# Mutating a helical minibinder against a pentapeptide repeat protein

A site made of loops poses a mixed chemical problem. Exposed backbone groups need hydrogen-bond partners once water is displaced, while hydrophobic and charged side chains lie close together and suit different neighbors. Here an 87-residue minibinder faced such a site near the N terminus of a pentapeptide repeat-containing protein from Cyanophyceae. All structures and binding effects were model predictions, and experiments might show something different.

Target sequence: MADLSRANLSGANFRRADVSDVILCEANLNKADLRGVNLRANLFGANLSEANLSGADLSTADIREVNLSGANLENIKWDDETRWPDPTEVAKAKNIPEALKQQLGIIDTSPARG

Starting binder: DSFYDNPFVKAMAKAFEVLKKAESAEEIEKLLGVEDSPKKKKAVKKLIKLAKEMETKAFIFKFIYGDDSEENIIMLNLLLKLMKKLQ

Backbone model:
């Protein structure tokens, strides 16, 4: 298993990349393009702020303590093994799937759902 | 602060050296388990060619900041697989 902890990958273009089974603890993925990425990986404490995760697979991922401020979570996939940060951190992301908001108890302020 | 102080860059540099020193495409195809995929075999040959033609930094930059072409995506994923096997 590759240990890439604390790697600086800010702004990387990893669209549709397979980074499964790697250790990216505390890695900097700020503003990375992660659309459609396989992120079935250990990302404990990573910085995903402003990353584009649209369509990414977070099944089994450890994303506890991850910074998700401004990250795009549109159409992400996850499962019961996905380890999430505090819901207040997830709430700082954009385009959070409705099912995820319900799972984590995040208040939806959208008028269309209201 | 240098480009090479990055663990990901170091791991990719090791993969680059393996490709650059490859004696045949078949060696890399077998290592990656892609013998039965014509598309992936073509990508392996392209990766080896690029590794022999390019300097290390340019090669790694191509795959961290490169385009979204189907060929580049296939090559990136083969590089990631190689990186995982060398760790």
């Amino acid at each position: 298993m590759a240990d890439l902890s604390r790697a600086n990958l800010s702004g990387a273009n990893f669209r549709r990349a397979d980074v499964s089974d790697v250790i990216l603890c505390e890695a900097n993925l700020n503003k990375a393009d992660l659309r459609g990425v396989n992120l079935r990986a250990n990302l404990f404490g990573a910085n995903l702020s402003e990353a584009n995760l649209s369509g990414a697979d977070l099944s089994t991922a450890d994303i506890r303590e991850v910074n998700l401020s401004g990250a795009n979570l549109e159409n992400i996939k996850w499962d019961d093994e996905t380890r999430w940060p505090d819901p207040t951190e997830v709430a700082k992301a954009k385009n959070i799937p409705e099912a995820l908001k319900q799972q984590l108890g995040i208040i939806d302020t959208s008028p269309a759902r209201g | 602060d240098s480009f090479y102080d990055n663990p990901f860059v170091k791991a990719m540099a090791k993969a680059f050296e393996v490709l650059k020193k490859a004696e045949s495409a078949e060696e890399i195809e077998k290592l990656l388990g892609v013998e039965d995929s014509p598309k992936k075999k073509k990508a392996v040959k392209k990766l080896i060619k690029l590794a022999k033609e390019m300097e290390t930094k340019a090669f790694i930059f191509k795959f961290i900041y490169g385009d979204d072409s189907e060929e580049n995506i296939i090559m990136l994923n083969l590089l990631l697989k190689l990186m995982k096997k060398l760790q």

In the starting complex, binder P7, F8, L76 and M83 covered hydrophobic surface formed by target L4, A7, L9 and F14. Binder N6, N77 and K84 hydrogen-bonded to the target backbone, while binder I64 through D68 lay near target G11 through R15. Each step made one mutation in the parent, meaning the best design so far, and was compared with it. Mutated positions always belong to the binder.

## Step 1: L to F at position 76

Changing L to F at position 76, in helix 5, reduced predicted binding. Both side chains rested against target F14, but binder I64 lost its packing with target A12. The rigid ring may have disturbed the nearby fit without finding a new partner.

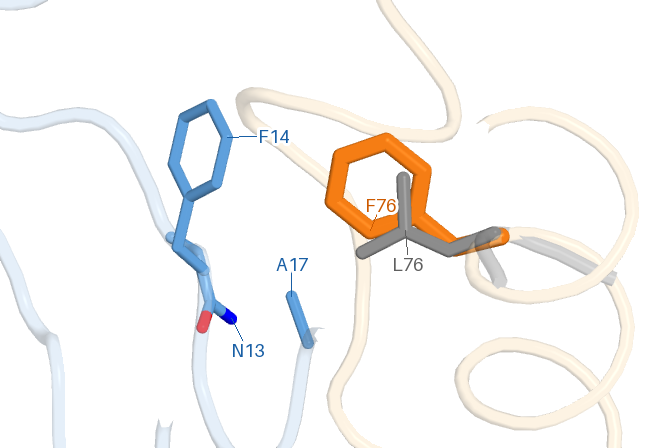
L to F at position 76, with the old side chain in gray, the new one in orange, and target N13, F14 and A17 in blue. In every panel, a dashed line is a polar contact in that particular model; the text goes by what most predictions agree on, which may be fewer bonds.

## Step 2: N to D at position 6

The mutation N to D at position 6 ranked higher and was carried forward. This loop residue kept its hydrogen bond to the backbone of target N8 and added packing against target A7. Aspartate has nearly the shape of asparagine, and its charged oxygens may have accepted that bond more strongly.

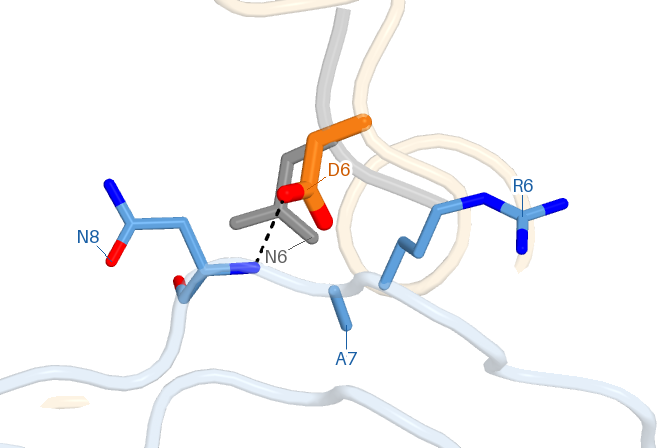
N to D at position 6, beside target R6, A7 and N8.

## Step 3: L to D at position 80

With L to D at position 80, the design was predicted to bind far worse. The leucine, in helix 5, had only grazed target A17, D18 and V19, yet the variant could not be placed reliably on the target. Lost hydrophobic bulk was a plausible cause, perhaps compounded by a negative charge near target D18.

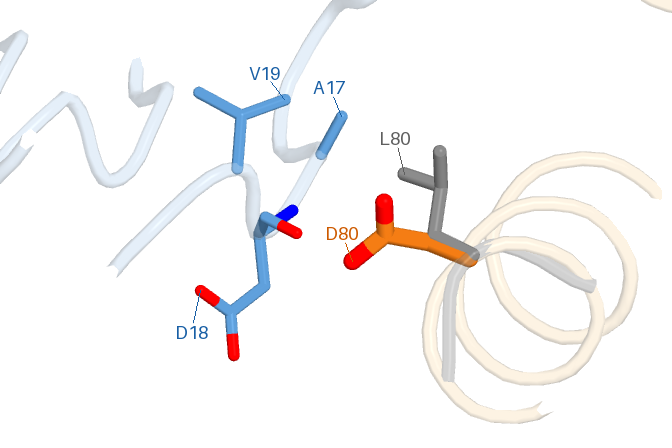
L to D at position 80, overlaid on the parent's pose, with target A17, D18 and V19.

## Step 4: L to M at position 76

Substituting L to M at position 76 was expected to hurt. Methionine met target F14 just as leucine had, so the contacts did not explain the loss. A flexible, unbranched chain may simply have filled the space less well.

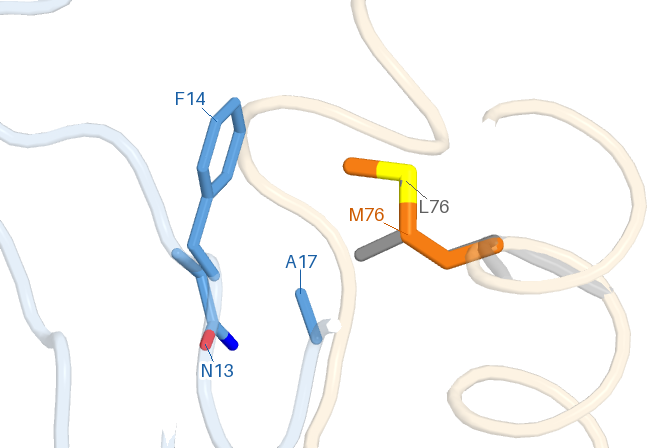
L to M at position 76, near target N13, F14 and A17.

## Step 5: F to W at position 8

The change of F to W at position 8, in helix 1, ranked lower. Either ring lay against target L4, L9 and F14. Elsewhere, binder Y65 gained a hydrogen bond to the backbone of target S10, and binder L80 gained packing with target V19. Extra contacts thus did not guarantee a better design, and the larger ring may have fitted less comfortably.

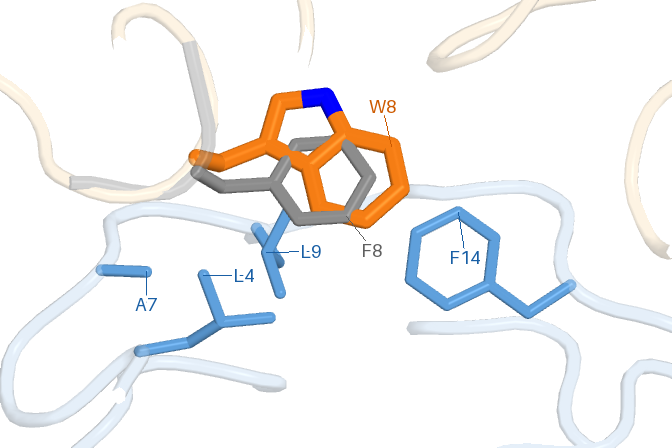
F to W at position 8, with target L4, A7, L9 and F14.

## Step 6: I to L at position 64

After I to L at position 64, predicted binding was essentially unchanged, and the parent was retained. This helix 4 residue traded packing against target A12 for target F14. Its backbone hydrogen bond with the backbone of target N13 survived, and the two hydrophobic contacts may have been of similar value.

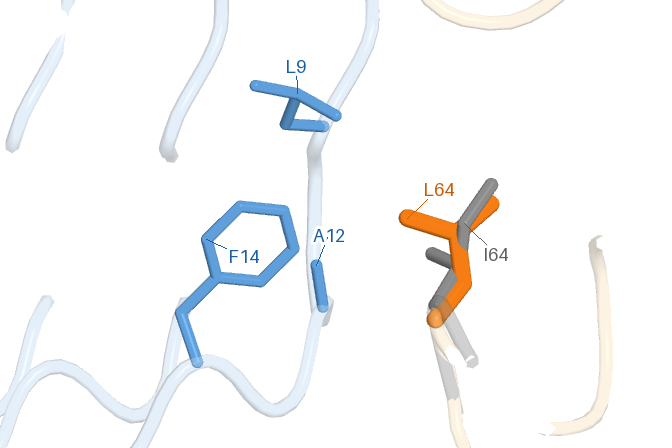
I to L at position 64, beside target L9, A12 and F14.

## Step 7: D to M at position 6

Mutating D to M at position 6 was expected to reduce affinity sharply. Aspartate had touched target A7 and hydrogen-bonded to the backbone of target N8, whereas the variant had no dependable binding geometry. Methionine lacks the side-chain oxygen shared by asparagine and aspartate, which suggested that this bond was an anchor.

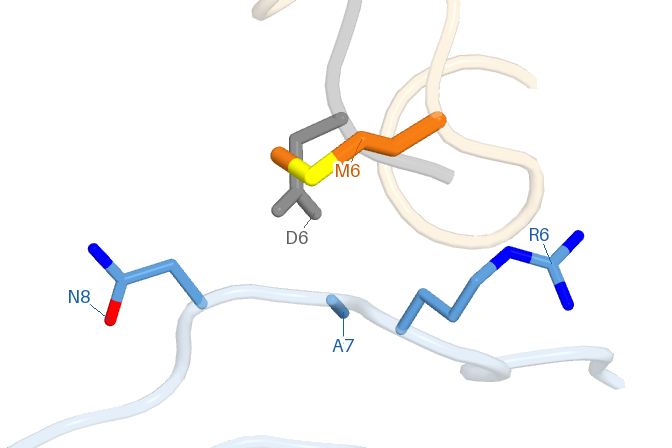
D to M at position 6, near target R6, A7 and N8.

## Step 8: L to W at position 76

The design with L to W at position 76 ranked far lower. Leucine had sat against target F14, but with tryptophan no convincing complex emerged. Since phenylalanine and methionine had also lost ground, the site appeared to select for leucine's size and shape beyond hydrophobicity alone.

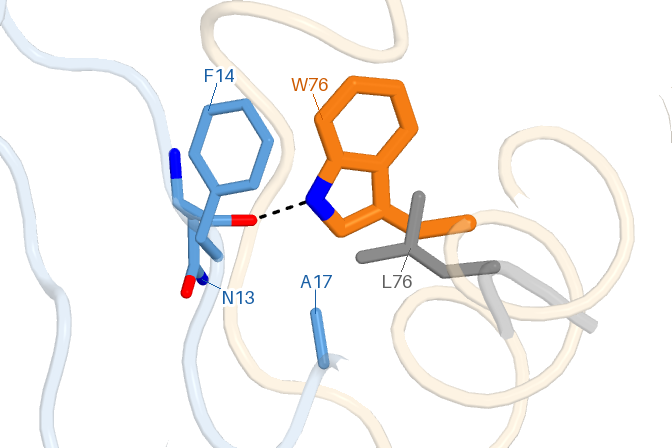
L to W at position 76, with target N13, F14 and A17.

## Step 9: M to S at position 83

Predicted binding fell steeply with M to S at position 83, in helix 5. The parent's methionine only brushed target L4, and the variant's placement was uncertain. So light a contact hardly explained the loss, although a small polar serine might have weakened the binder's own packing.

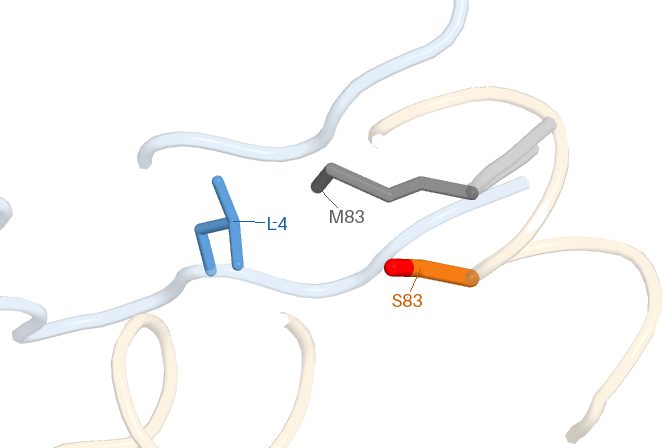
M to S at position 83, beside target L4.

## Step 10: L to V at position 80

Changing L to V at position 80 was expected to hurt greatly. Faint contacts with target A17, D18 and V19 became faint contacts with target F14, D18 and V19, and binder Y65 gained a hydrogen bond to the backbone of target S10. Valine is uncharged, so charge alone could not explain this position's sensitivity. Like aspartate, it is smaller than leucine and less suited to a helix, and either property could have mattered.

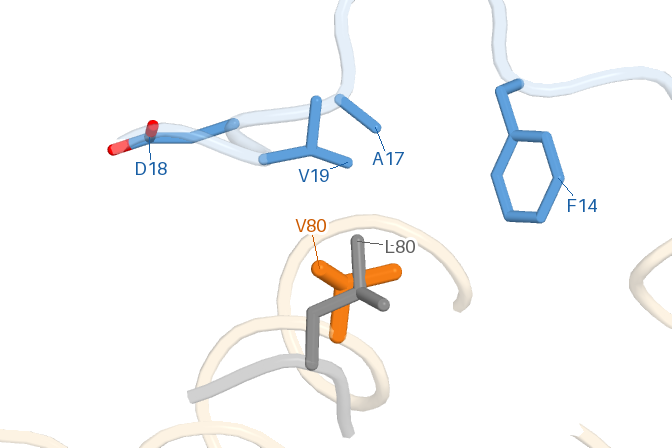
L to V at position 80, near target F14, A17, D18 and V19.

## Step 11: I to M at position 64

With I to M at position 64, predicted binding improved, and this design became the parent. The backbone bond with target N13 persisted, packing against target A12 disappeared, and binder K84 gained packing with target V19. Because methionine added no contact of its own, the benefit may have been indirect, with its flexibility letting the binder settle in a way that isoleucine and leucine did not.

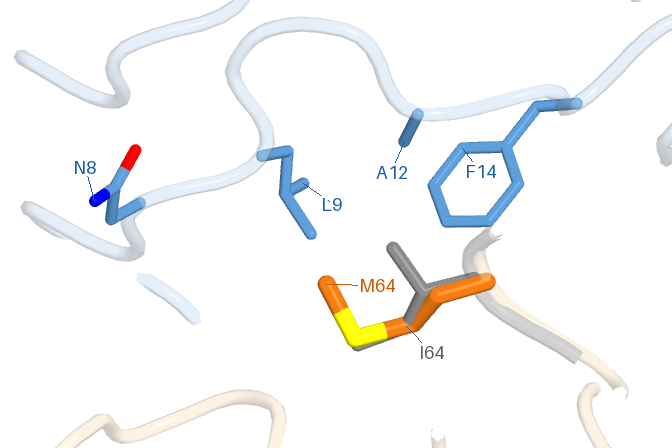
I to M at position 64, with target N8, L9, A12 and F14.

## Step 12: P to Y at position 7

The mutation P to Y at position 7 ranked much lower. Proline, in helix 1, had nestled against target L4 and A7, whereas tyrosine met target L4 and S5. A compact ring that also restrains the backbone probably suited this spot better than a long aromatic side chain.

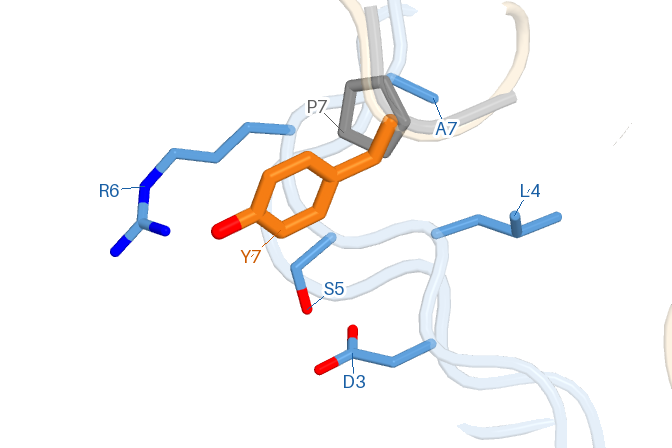
P to Y at position 7, beside target D3, L4, S5, R6 and A7.

## Step 13: N to D at position 77

Carrying N to D at position 77, the binder was predicted to bind much worse. From helix 5, asparagine had hydrogen-bonded to the backbones of target R16 and D18 and rested on target A17. Aspartate kept only the bond to target D18. The same swap had helped at position 6, but here the amide's ability to donate a hydrogen bond was probably needed.

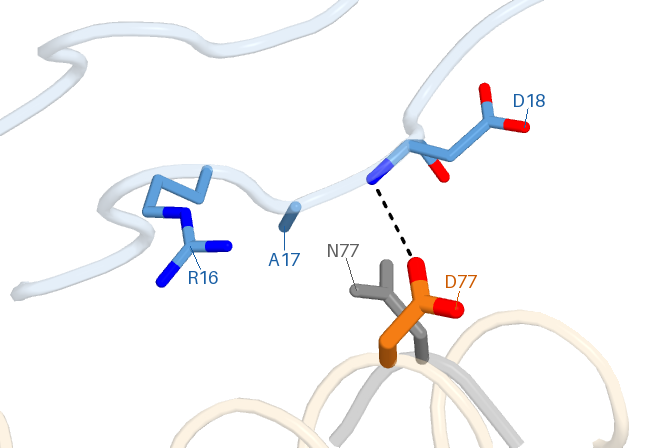
N to D at position 77, near target R16, A17 and D18.

## Step 14: D to E at position 67

Changing D to E at position 67 left predicted binding about the same, so the parent stayed. This loop residue went from skimming target N13 to having no persistent target contact. The charge was conserved, and the marginal contact apparently mattered little.

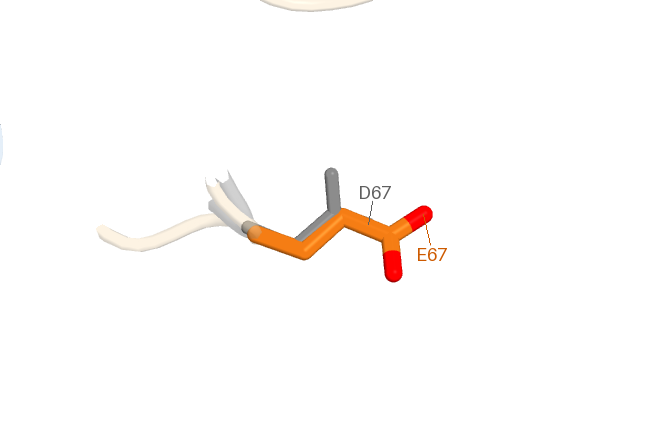
D to E at position 67, with no target residue close enough to be drawn.

## Step 15: L to G at position 80

A large drop in predicted binding followed L to G at position 80. Leucine's light contacts with target A17, D18 and V19 gave way to a complex that could not be modelled with confidence. Glycine removes the side chain and loosens helices, so all three replacements were consistent with leucine supporting helix 5.

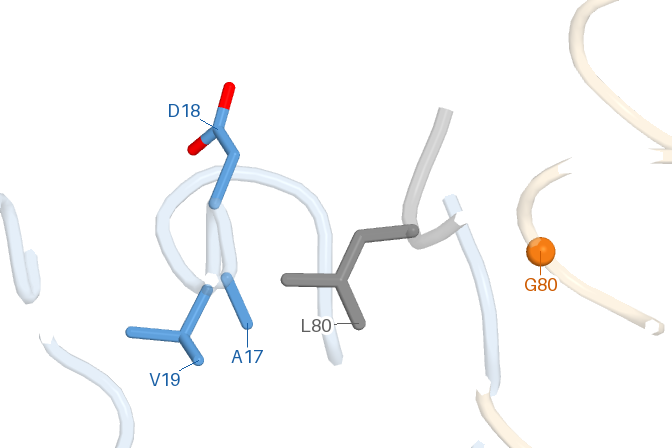
L to G at position 80, with target A17, D18 and V19.

## Step 16: T to F at position 56

The design with T to F at position 56, in helix 4, ranked far lower. Neither residue made lasting contact with the target, leaving the result unexplained by the interface. The bulky ring might have disrupted the binder's fold.

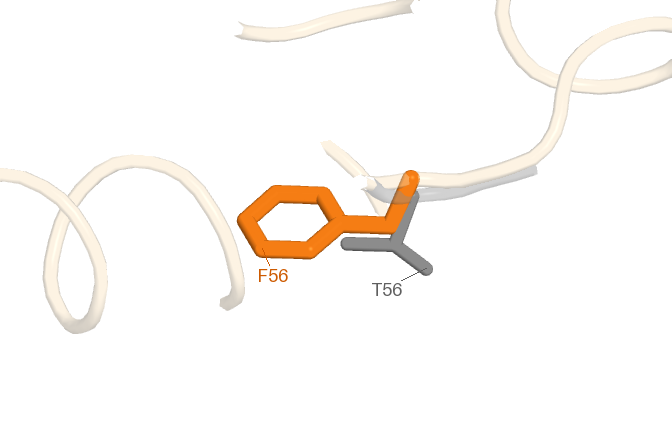
T to F at position 56, with no target residue near enough to appear.

## Step 17: Y to L at position 65

Mutating Y to L at position 65 was expected to reduce affinity greatly. The loop tyrosine had covered target G11 and A12, while leucine scarcely reached target G11, and binder K84 lost its packing with target V19. Such small target residues leave a shallow surface that a flat ring probably covered better.

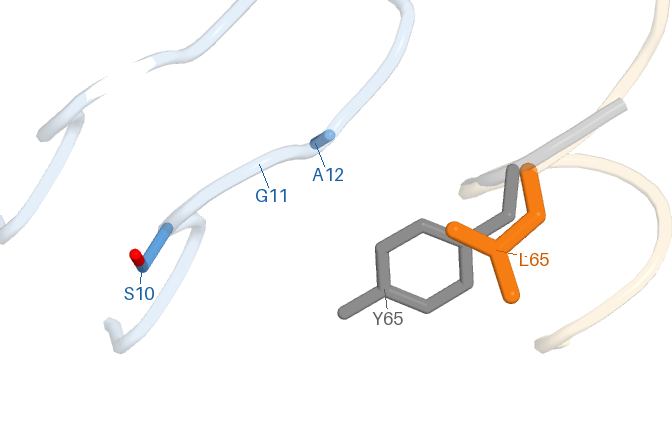
Y to L at position 65, beside target S10, G11 and A12.

## The resulting design

The best design combined N to D at position 6 with I to M at position 64. It ranked far higher than the start, and its interface was predicted with confidence.

Final binder: DSFYDDPFVKAMAKAFEVLKKAESAEEIEKLLGVEDSPKKKKAVKKLIKLAKEMETKAFIFKFMYGDDSEENIIMLNLLLKLMKKLQ

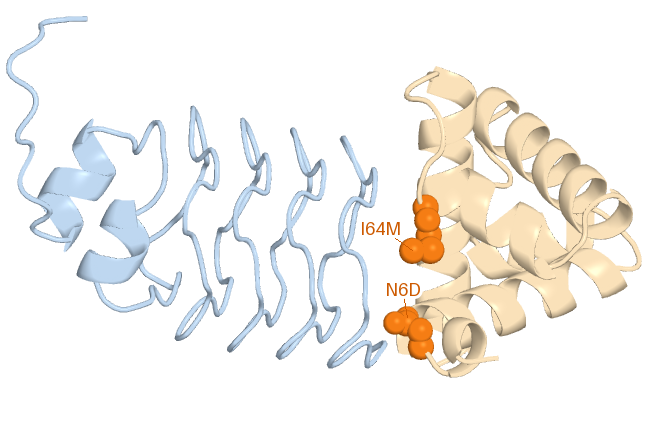
The whole final complex, with the target in pale blue, the binder in pale orange, and side chains that differ from the start as orange spheres.

## What this target wants from a binder

The predictions favored polar side chains matched to the target backbone: aspartate at position 6 for target N8, and asparagine at position 77 for target R16 and D18. Binder D68 and K84 formed salt bridges with target R15 and D18, respectively, although neither was tested by mutation.

For packing, they favored proline at position 7 against target L4 and A7, phenylalanine at 8 against target L9 and F14, tyrosine at 65 over target G11 and A12, and leucine at 76 against target F14. Position 64 bonded to target N13 through its backbone and tolerated all three hydrophobic side chains tried, with methionine ranking highest.

The predictions argued against larger rings at positions 7, 8 and 76, methionine at 6 or 76, aspartate at 77, and leucine at 65. They also favored keeping binder T56, L80 and M83, where little or no target contact did not make a residue safe to replace.